Researcher: The target is the CobQ/CobB/MinD/ParA nucleotide binding domain-containing protein from Bifidobacterium.

Target sequence: MIISVINLKGGSGKTTTAMALATAAARHNRNVSVLDTDPQGDATTWAGDAEDAGETLPFTVDSANIGKLKRLRKTMADDELVIIDCPPAGNVVDVACDVSDFVIVPATQGPFELSHALETAESLDAAGKPYALLLLKVENNKLAGNAVNLIRERGASVFDASVPKRVGMQKVIGHAFPSNLNGYEDVYSELEEVIA

Starting minibinder sequence: MTLKQKLREIIAKYPDDNDKIIQAFDDALAQHRAETDDPNIEEIDALVEEAKEKLKEGKDAILVNAIIAHVP

Structure prediction before any mutation:
């Protein structure tokens, strides 16, 4: 199973989403790897910082180029869950999308952020690519439920689960996640039906 | 509005009633057959049957939408 985390706008929480879902999957005894395709190397840096702090991530993080992505299905294990952390733009995004079975599009509730996420969703839908939007940094469950309903009324696929806004989530960057995944446990439960 | 978009709107309309979604899928497909000569009708039928099976199993909306994404 190959999953990409994609949004065409930078700073949308793509790396955190990839690392948190990989953590959730590994805690459910899946054979998980994360592929870092961003030239900035945020996921690779996160894994290196965790190792330097003496912390062991429950999954591997490797860099990947277009060539590695094109060969991924031939080289991955049959039971492997691969999560691709995509850059905001470039040919690698198109290749990652093409090889993926499912695409996660993270978005915050800002009007420009949601508009960009819905444009990404329309492009994925036109390509026949299975996808779902994931709401991040949500202030409460009622607002999250309202936003999910509005997205669905526009004909877009979206997770029922959302990721709440939490003080101190930025401090997790470069570390192994604590036992509480800040709502990503519920996101993973929903995702597991797609990957099963 | 495409058939794919209509099927997704049906899912949203009945969030707590999978039997109503299944019936509305059947109605939408019957109407599509009556209004068009879709060359992809056999593929559409197979995808809609798969989606209905997942609805009967009580699977989440993102899986049903993932199946519907393949509707041409």

Modeller: All structures and changes in binding described here are computed, and none has been checked by measurement.

Researcher: What happens with valine in place of the binder's Leu63?

Modeller: Leu63, in helix 4, rests against the target's Glu193 and Val194. The mutation is expected to enhance affinity, and this variant becomes the running best. Valine keeps both partners, although the binder's Arg8 loses its contact with the target's Gly155. A shorter hydrophobic side chain may fit more comfortably, but the contacts alone don't explain the gain.

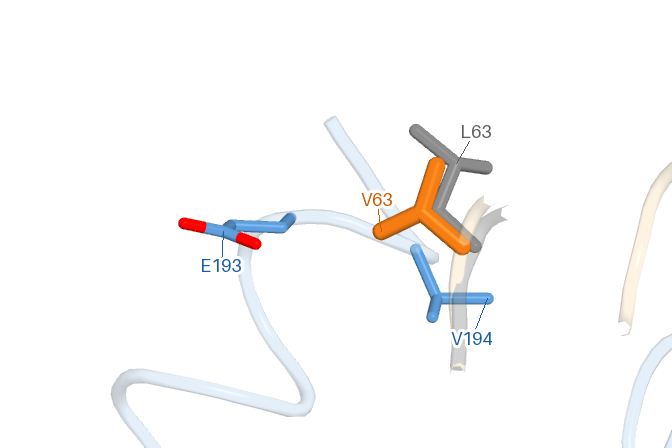
Valine in place of Leu63, with the old side chain gray, the new one orange, and the target's Glu193 and Val194 blue. Each close-up shows one of several predicted models, with close polar atoms joined by dashes; the text follows the consensus of the predictions, so the two can differ.

Researcher: And arginine in place of Ala66?

Modeller: Ala66 lies a turn further along helix 4, against the target's Phe102. Arginine is expected to reduce affinity sharply, so alanine stays. The variant has no reliable modelled position on the target. My inference is that a long, charged side chain cannot settle where a methyl group meets an aromatic ring.

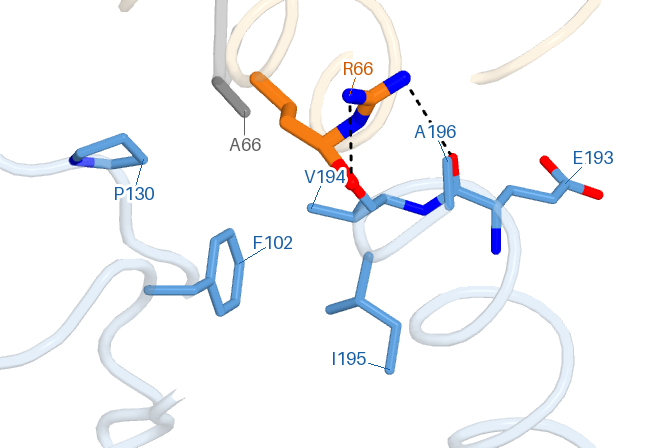
Arginine in place of Ala66, with target residues including Phe102, Pro130 and Val194.

Researcher: Over in helix 1, what about glutamate in place of Ala12?

Modeller: Ala12 touches the target's Arg152. A large reduction in affinity is expected, and the mutation is dropped. Glutamate beside arginine might suggest a salt bridge, but no dependable bound structure emerges to support one. Possibly the space suits only a small residue, whatever its charge.

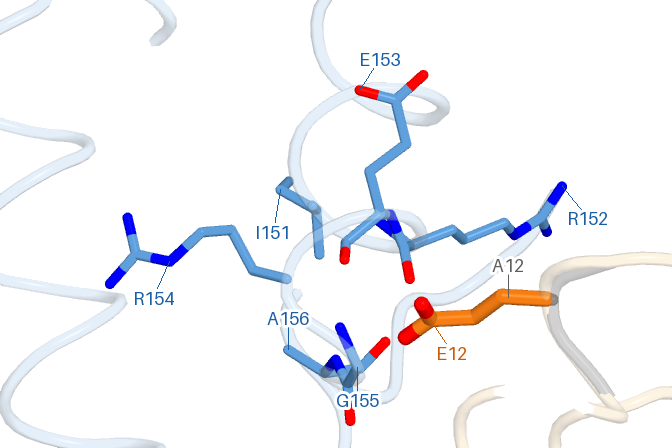
Glutamate in place of Ala12, laid onto the earlier design's pose, with the target's Arg152 and its neighbours from Ile151 to Ala156.

Researcher: How does isoleucine in place of Asn65 fare?

Modeller: Asn65, in helix 4, sits against Ser157 in a target loop. This variant is expected to reduce affinity greatly, so asparagine remains. Its new contacts are uncertain. A polar amide may be a better neighbour for serine than a branched hydrocarbon, which could crowd the loop or screen its polar groups from water.

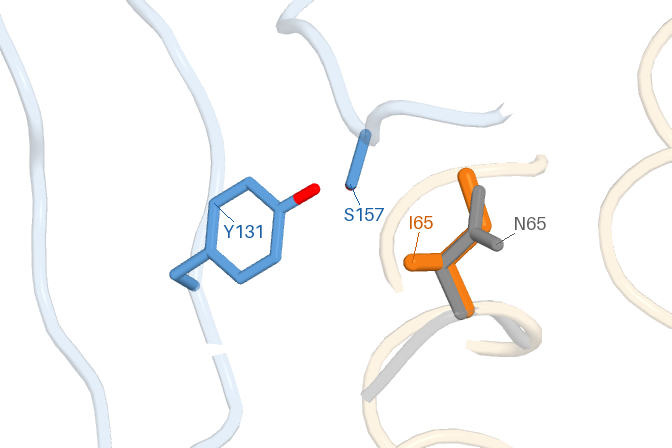
Isoleucine in place of Asn65, overlaid on the earlier design's pose, with the target's Tyr131 and Ser157.

Researcher: What does glutamine in place of Arg8 do?

Modeller: Arg8 reaches from helix 1 to form a salt bridge with the target's Asp125. Glutamine is expected to reduce affinity and is not kept. The binder cannot be placed with confidence, but lost charge pairing is a plausible cause, since glutamine is neutral as well as shorter.

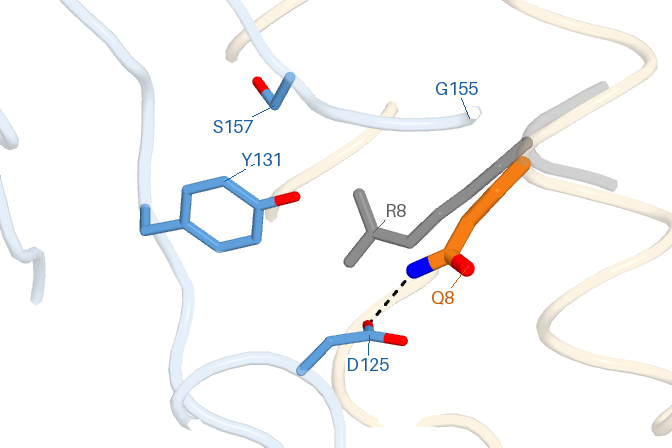
Glutamine in place of Arg8, with the target's Asp125, Tyr131, Gly155 and Ser157.

Researcher: Suppose the binder has histidine in place of Ile62.

Modeller: Ile62, near the start of helix 4, nestles among the target's Ala132, Phe159, Glu190 and Val194. Histidine is expected to reduce affinity severely, leaving the running best unchanged. No clear binding arrangement is predicted. The patch is mostly hydrophobic, and a flat, polar ring probably matches it poorly.

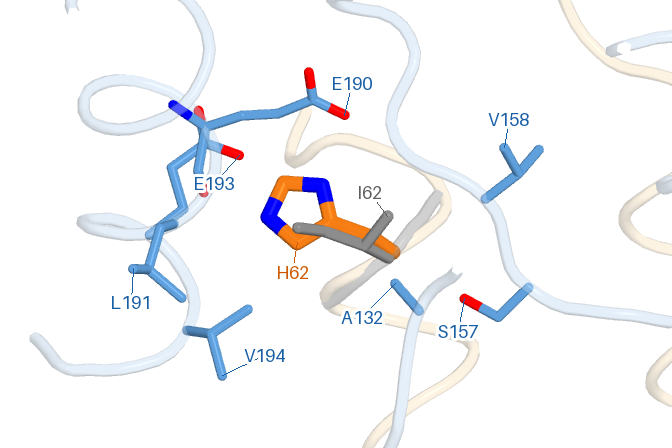
Histidine in place of Ile62, laid onto the earlier design's pose, with target residues including Ala132, Glu190 and Val194.

Researcher: What about serine in place of Asp60?

Modeller: Asp60, in the loop before helix 4, touches the target's Glu190 and Glu193, and its backbone hydrogen-bonds to Glu193. Its negative charge lies near both glutamates and the target's Asp160. Serine is expected to enhance affinity, and it joins Val63 in the running best. It keeps the backbone bond and the contact with Glu190, and adds a hydrogen bond to that glutamate. The gain probably comes from exchanging a repelled carboxylate for a hydroxyl that can donate to an acidic neighbour.

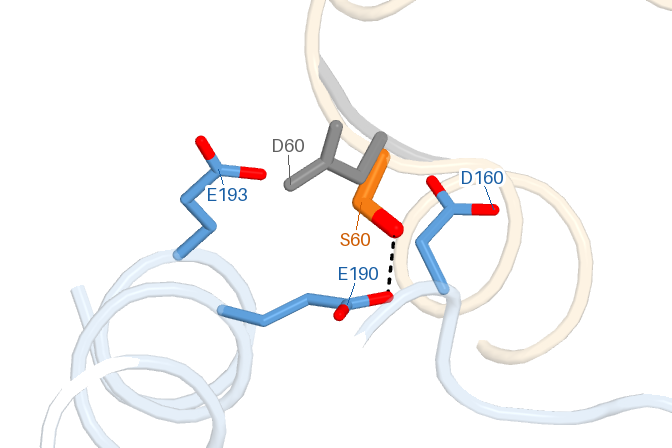
Serine in place of Asp60, with the target's Asp160, Glu190 and Glu193.

Researcher: On that background, how does asparagine in place of Val63 compare?

Modeller: Val63 leans on the target's Glu193 and Val194. The expected effect is a steep reduction in affinity, so valine is retained. Asparagine makes a hydrogen bond to the backbone of Glu193 but gives up the packing against both residues, and the binder's Ser60 no longer sits snugly against the target's Glu190. The new bond apparently cannot repay the lost packing, perhaps because an amide already bonds well to water.

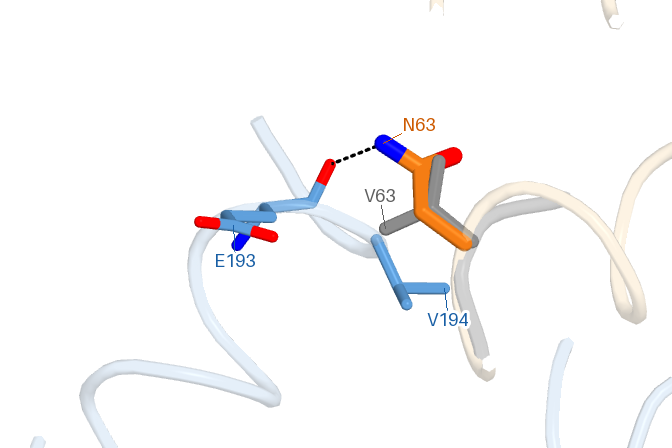
Asparagine in place of Val63, with the target's Glu193 and Val194.

Researcher: And asparagine in place of Ile62?

Modeller: Here isoleucine covers the target patch formed by Ala132, Phe159, Glu190 and Val194. Asparagine is expected to reduce affinity greatly and is set aside. The modelled complex is too uncertain to read contacts from. A small amide would likely leave the nonpolar surface poorly covered.

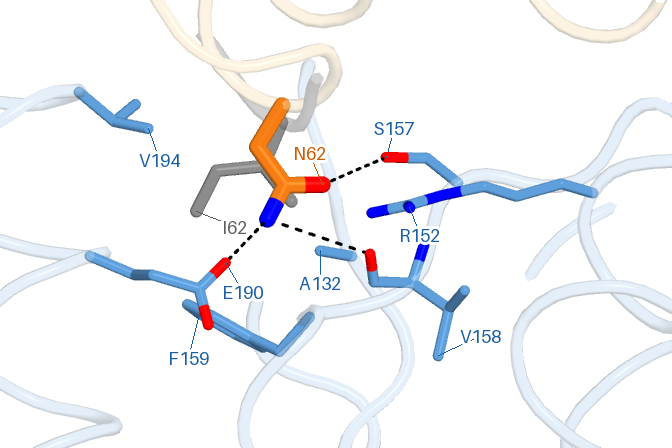
Asparagine in place of Ile62, with target residues including Ala132, Phe159, Glu190 and Val194.

Researcher: What comes of proline in place of Val63?

Modeller: Valine's partners on the target are again Glu193 and Val194. Proline is expected to reduce affinity, though less than asparagine here, and valine stays. Proline still touches both partners, but its binder neighbours change: Ile62 trades the target's Ala132 and Glu190 for Phe102, and Ser60 loses its packing against Glu190. Proline's constrained backbone may reshape the start of helix 4 and unsettle the residues around it.

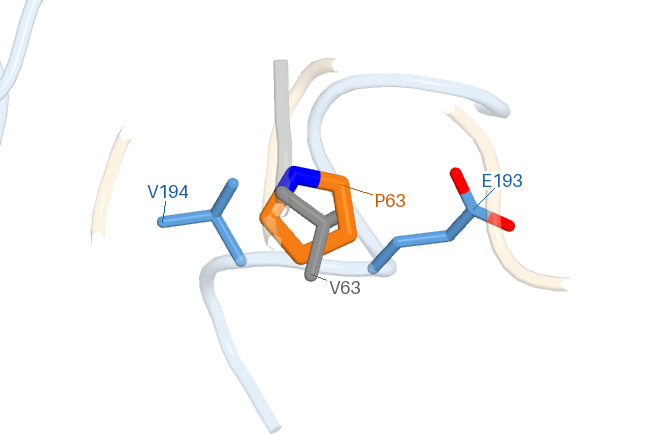
Proline in place of Val63, with the target's Glu193 and Val194.

Researcher: Back in the loop, what about glycine in place of Lys59?

Modeller: Lys59 lies against the target's Glu193. Reduced affinity is expected with glycine, so the running best keeps lysine. Glycine hardly reaches Glu193, and the binder's Ser60 loses its close fit against the target's Glu190. Removing the side chain likely costs both contact surface and a positive charge near an acidic region, and it may loosen the loop.

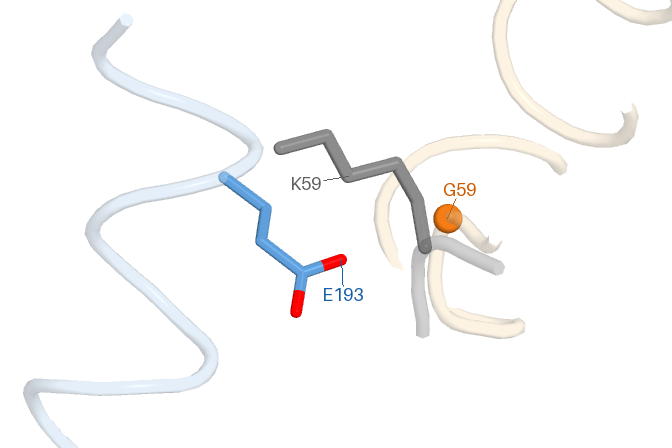
Glycine in place of Lys59, with the target's Glu193.

Researcher: How does phenylalanine in place of Ile62 do?

Modeller: Isoleucine meets the target's Phe159, along with Ala132, Glu190 and Val194. This mutation is expected to reduce affinity drastically and is not carried forward. There is no trustworthy placement to inspect. Since phenylalanine is also hydrophobic, I infer that shape matters too, and that a broad, rigid ring cannot stand in for a compact, branched chain.

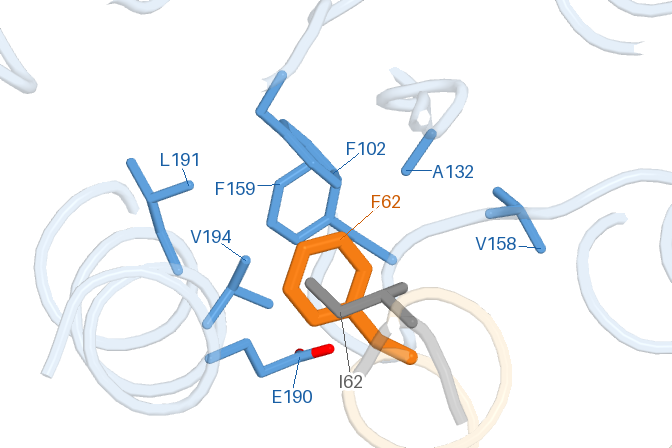
Phenylalanine in place of Ile62, with target residues including Phe102, Ala132, Phe159 and Val194.

Researcher: What is predicted for glutamine in place of Lys59?

Modeller: That loop lysine is in contact with the target's Glu193. Glutamine is expected to reduce affinity, so lysine stays. The new side chain only grazes Glu193. Because glutamine and glycine both fall short, loop flexibility is unlikely to be the whole explanation. Lysine's reach, its charge, or both probably matter.

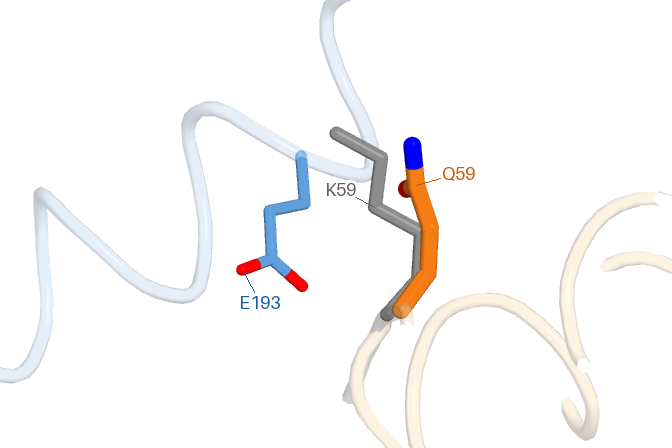
Glutamine in place of Lys59, with the target's Glu193.

Researcher: And glutamine in place of Ile62?

Modeller: The contacts at stake are those with the target's Ala132, Phe159, Glu190 and Val194. Affinity is expected to be much reduced, and the running best stands. How this variant would sit is unresolved. Glutamine is longer than asparagine but ends in the same polar amide, which presumably suits this largely nonpolar patch poorly.

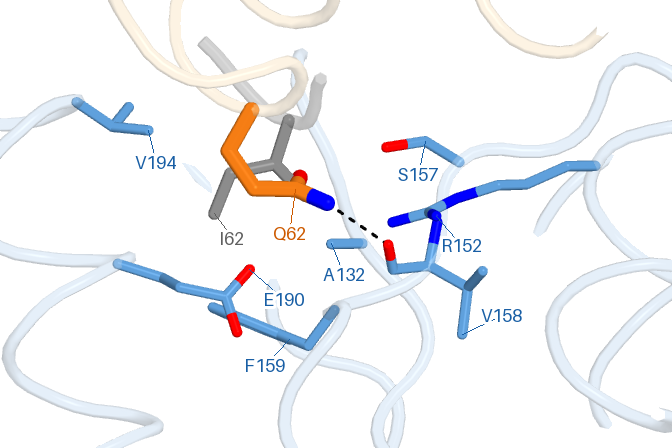
Glutamine in place of Ile62, with target residues including Ala132, Phe159, Glu190 and Val194.

Researcher: What about tyrosine in place of Ile62?

Modeller: Isoleucine touches the target's Glu190 as well as the nonpolar Ala132, Phe159 and Val194. Tyrosine is expected to reduce affinity strongly, so it is dropped. Its hydroxyl could in principle bond to a glutamate, but no convincing complex is predicted. As with phenylalanine, the ring is probably too bulky or ill-shaped for the site.

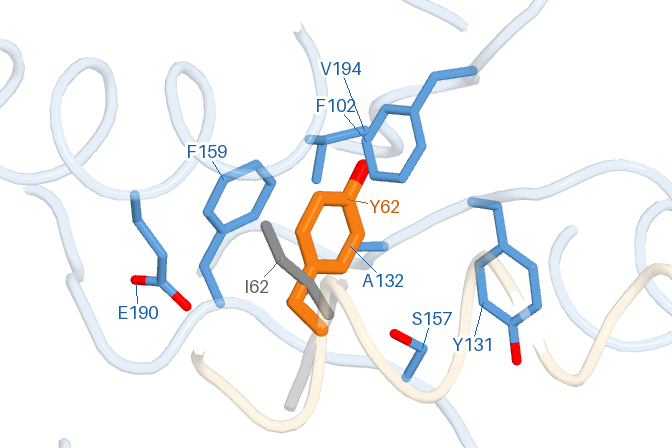
Tyrosine in place of Ile62, overlaid on the earlier design's pose, with target residues including Ala132, Phe159, Glu190 and Val194.

Researcher: How does leucine in place of Ala61 fare?

Modeller: Ala61, at the start of helix 4, makes only glancing contact with the target's Arg152. Leucine is expected to enhance affinity and enters the running best. It too merely brushes Arg152, so the contacts don't account for the gain. It might help the binder's own packing, but that is conjecture.

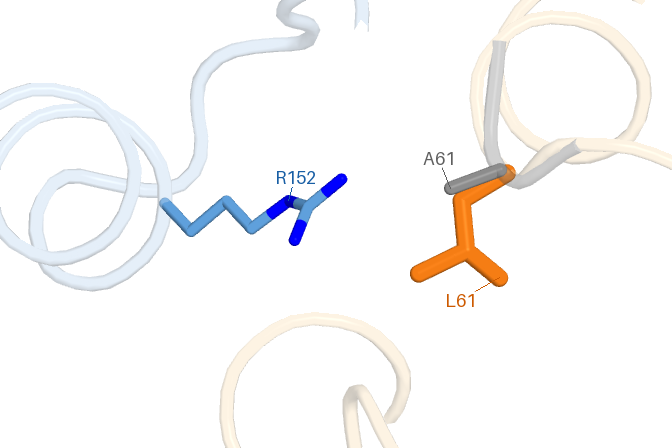
Leucine in place of Ala61, with the target's Arg152.

Researcher: Which variant ranks highest overall?

Modeller: The one combining serine in place of Asp60, leucine in place of Ala61 and valine in place of Leu63. Together, these mutations are expected to enhance affinity greatly over the starting design, and the interface is predicted with confidence.

Its sequence is: MTLKQKLREIIAKYPDDNDKIIQAFDDALAQHRAETDDPNIEEIDALVEEAKEKLKEGKSLIVVNAIIAHVP

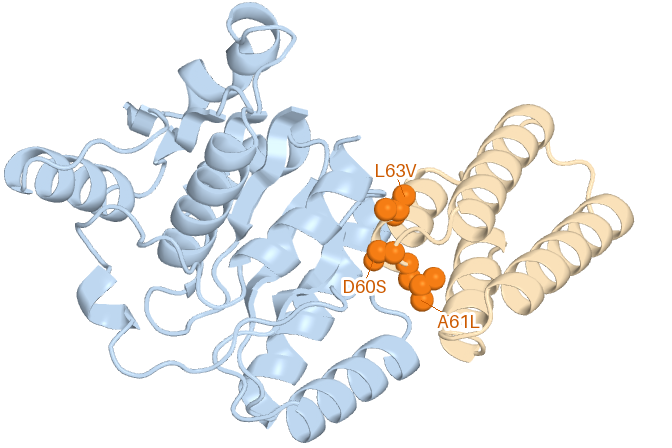
The whole final complex, with the target pale blue, the binder pale orange, and the side chains that differ from the start as orange spheres.

Researcher: So what does this target want from a binder?

Modeller: The predictions favor compact hydrophobic side chains along helix 4. The binder's Ile62 sits on the target's Ala132, Phe159, Glu190 and Val194, and none of the polar or aromatic replacements tried comes close. At binder position 63, facing the target's Glu193 and Val194, valine is preferred to leucine. The favored design also keeps small alanines at positions 66 and 12, against the target's Phe102 and Arg152 respectively, and polar Asn65 beside the target's Ser157. Leucine is favored at binder position 61 for unclear reasons. The binder's Ala69 and His70 touch the target's Pro130, though no variant tests them.

Around that core, the predictions favor side chains that complement the target's acids: Arg8 pairing with its Asp125, Lys59 against its Glu193, and a neutral hydrogen-bond donor, Ser60, beside its Glu190. In the binder, they argue against a negative charge at position 60, removing the basic residues at 8 and 59, larger charged residues at 12 and 66, rings or amides at 62, asparagine or proline at 63, and isoleucine at 65.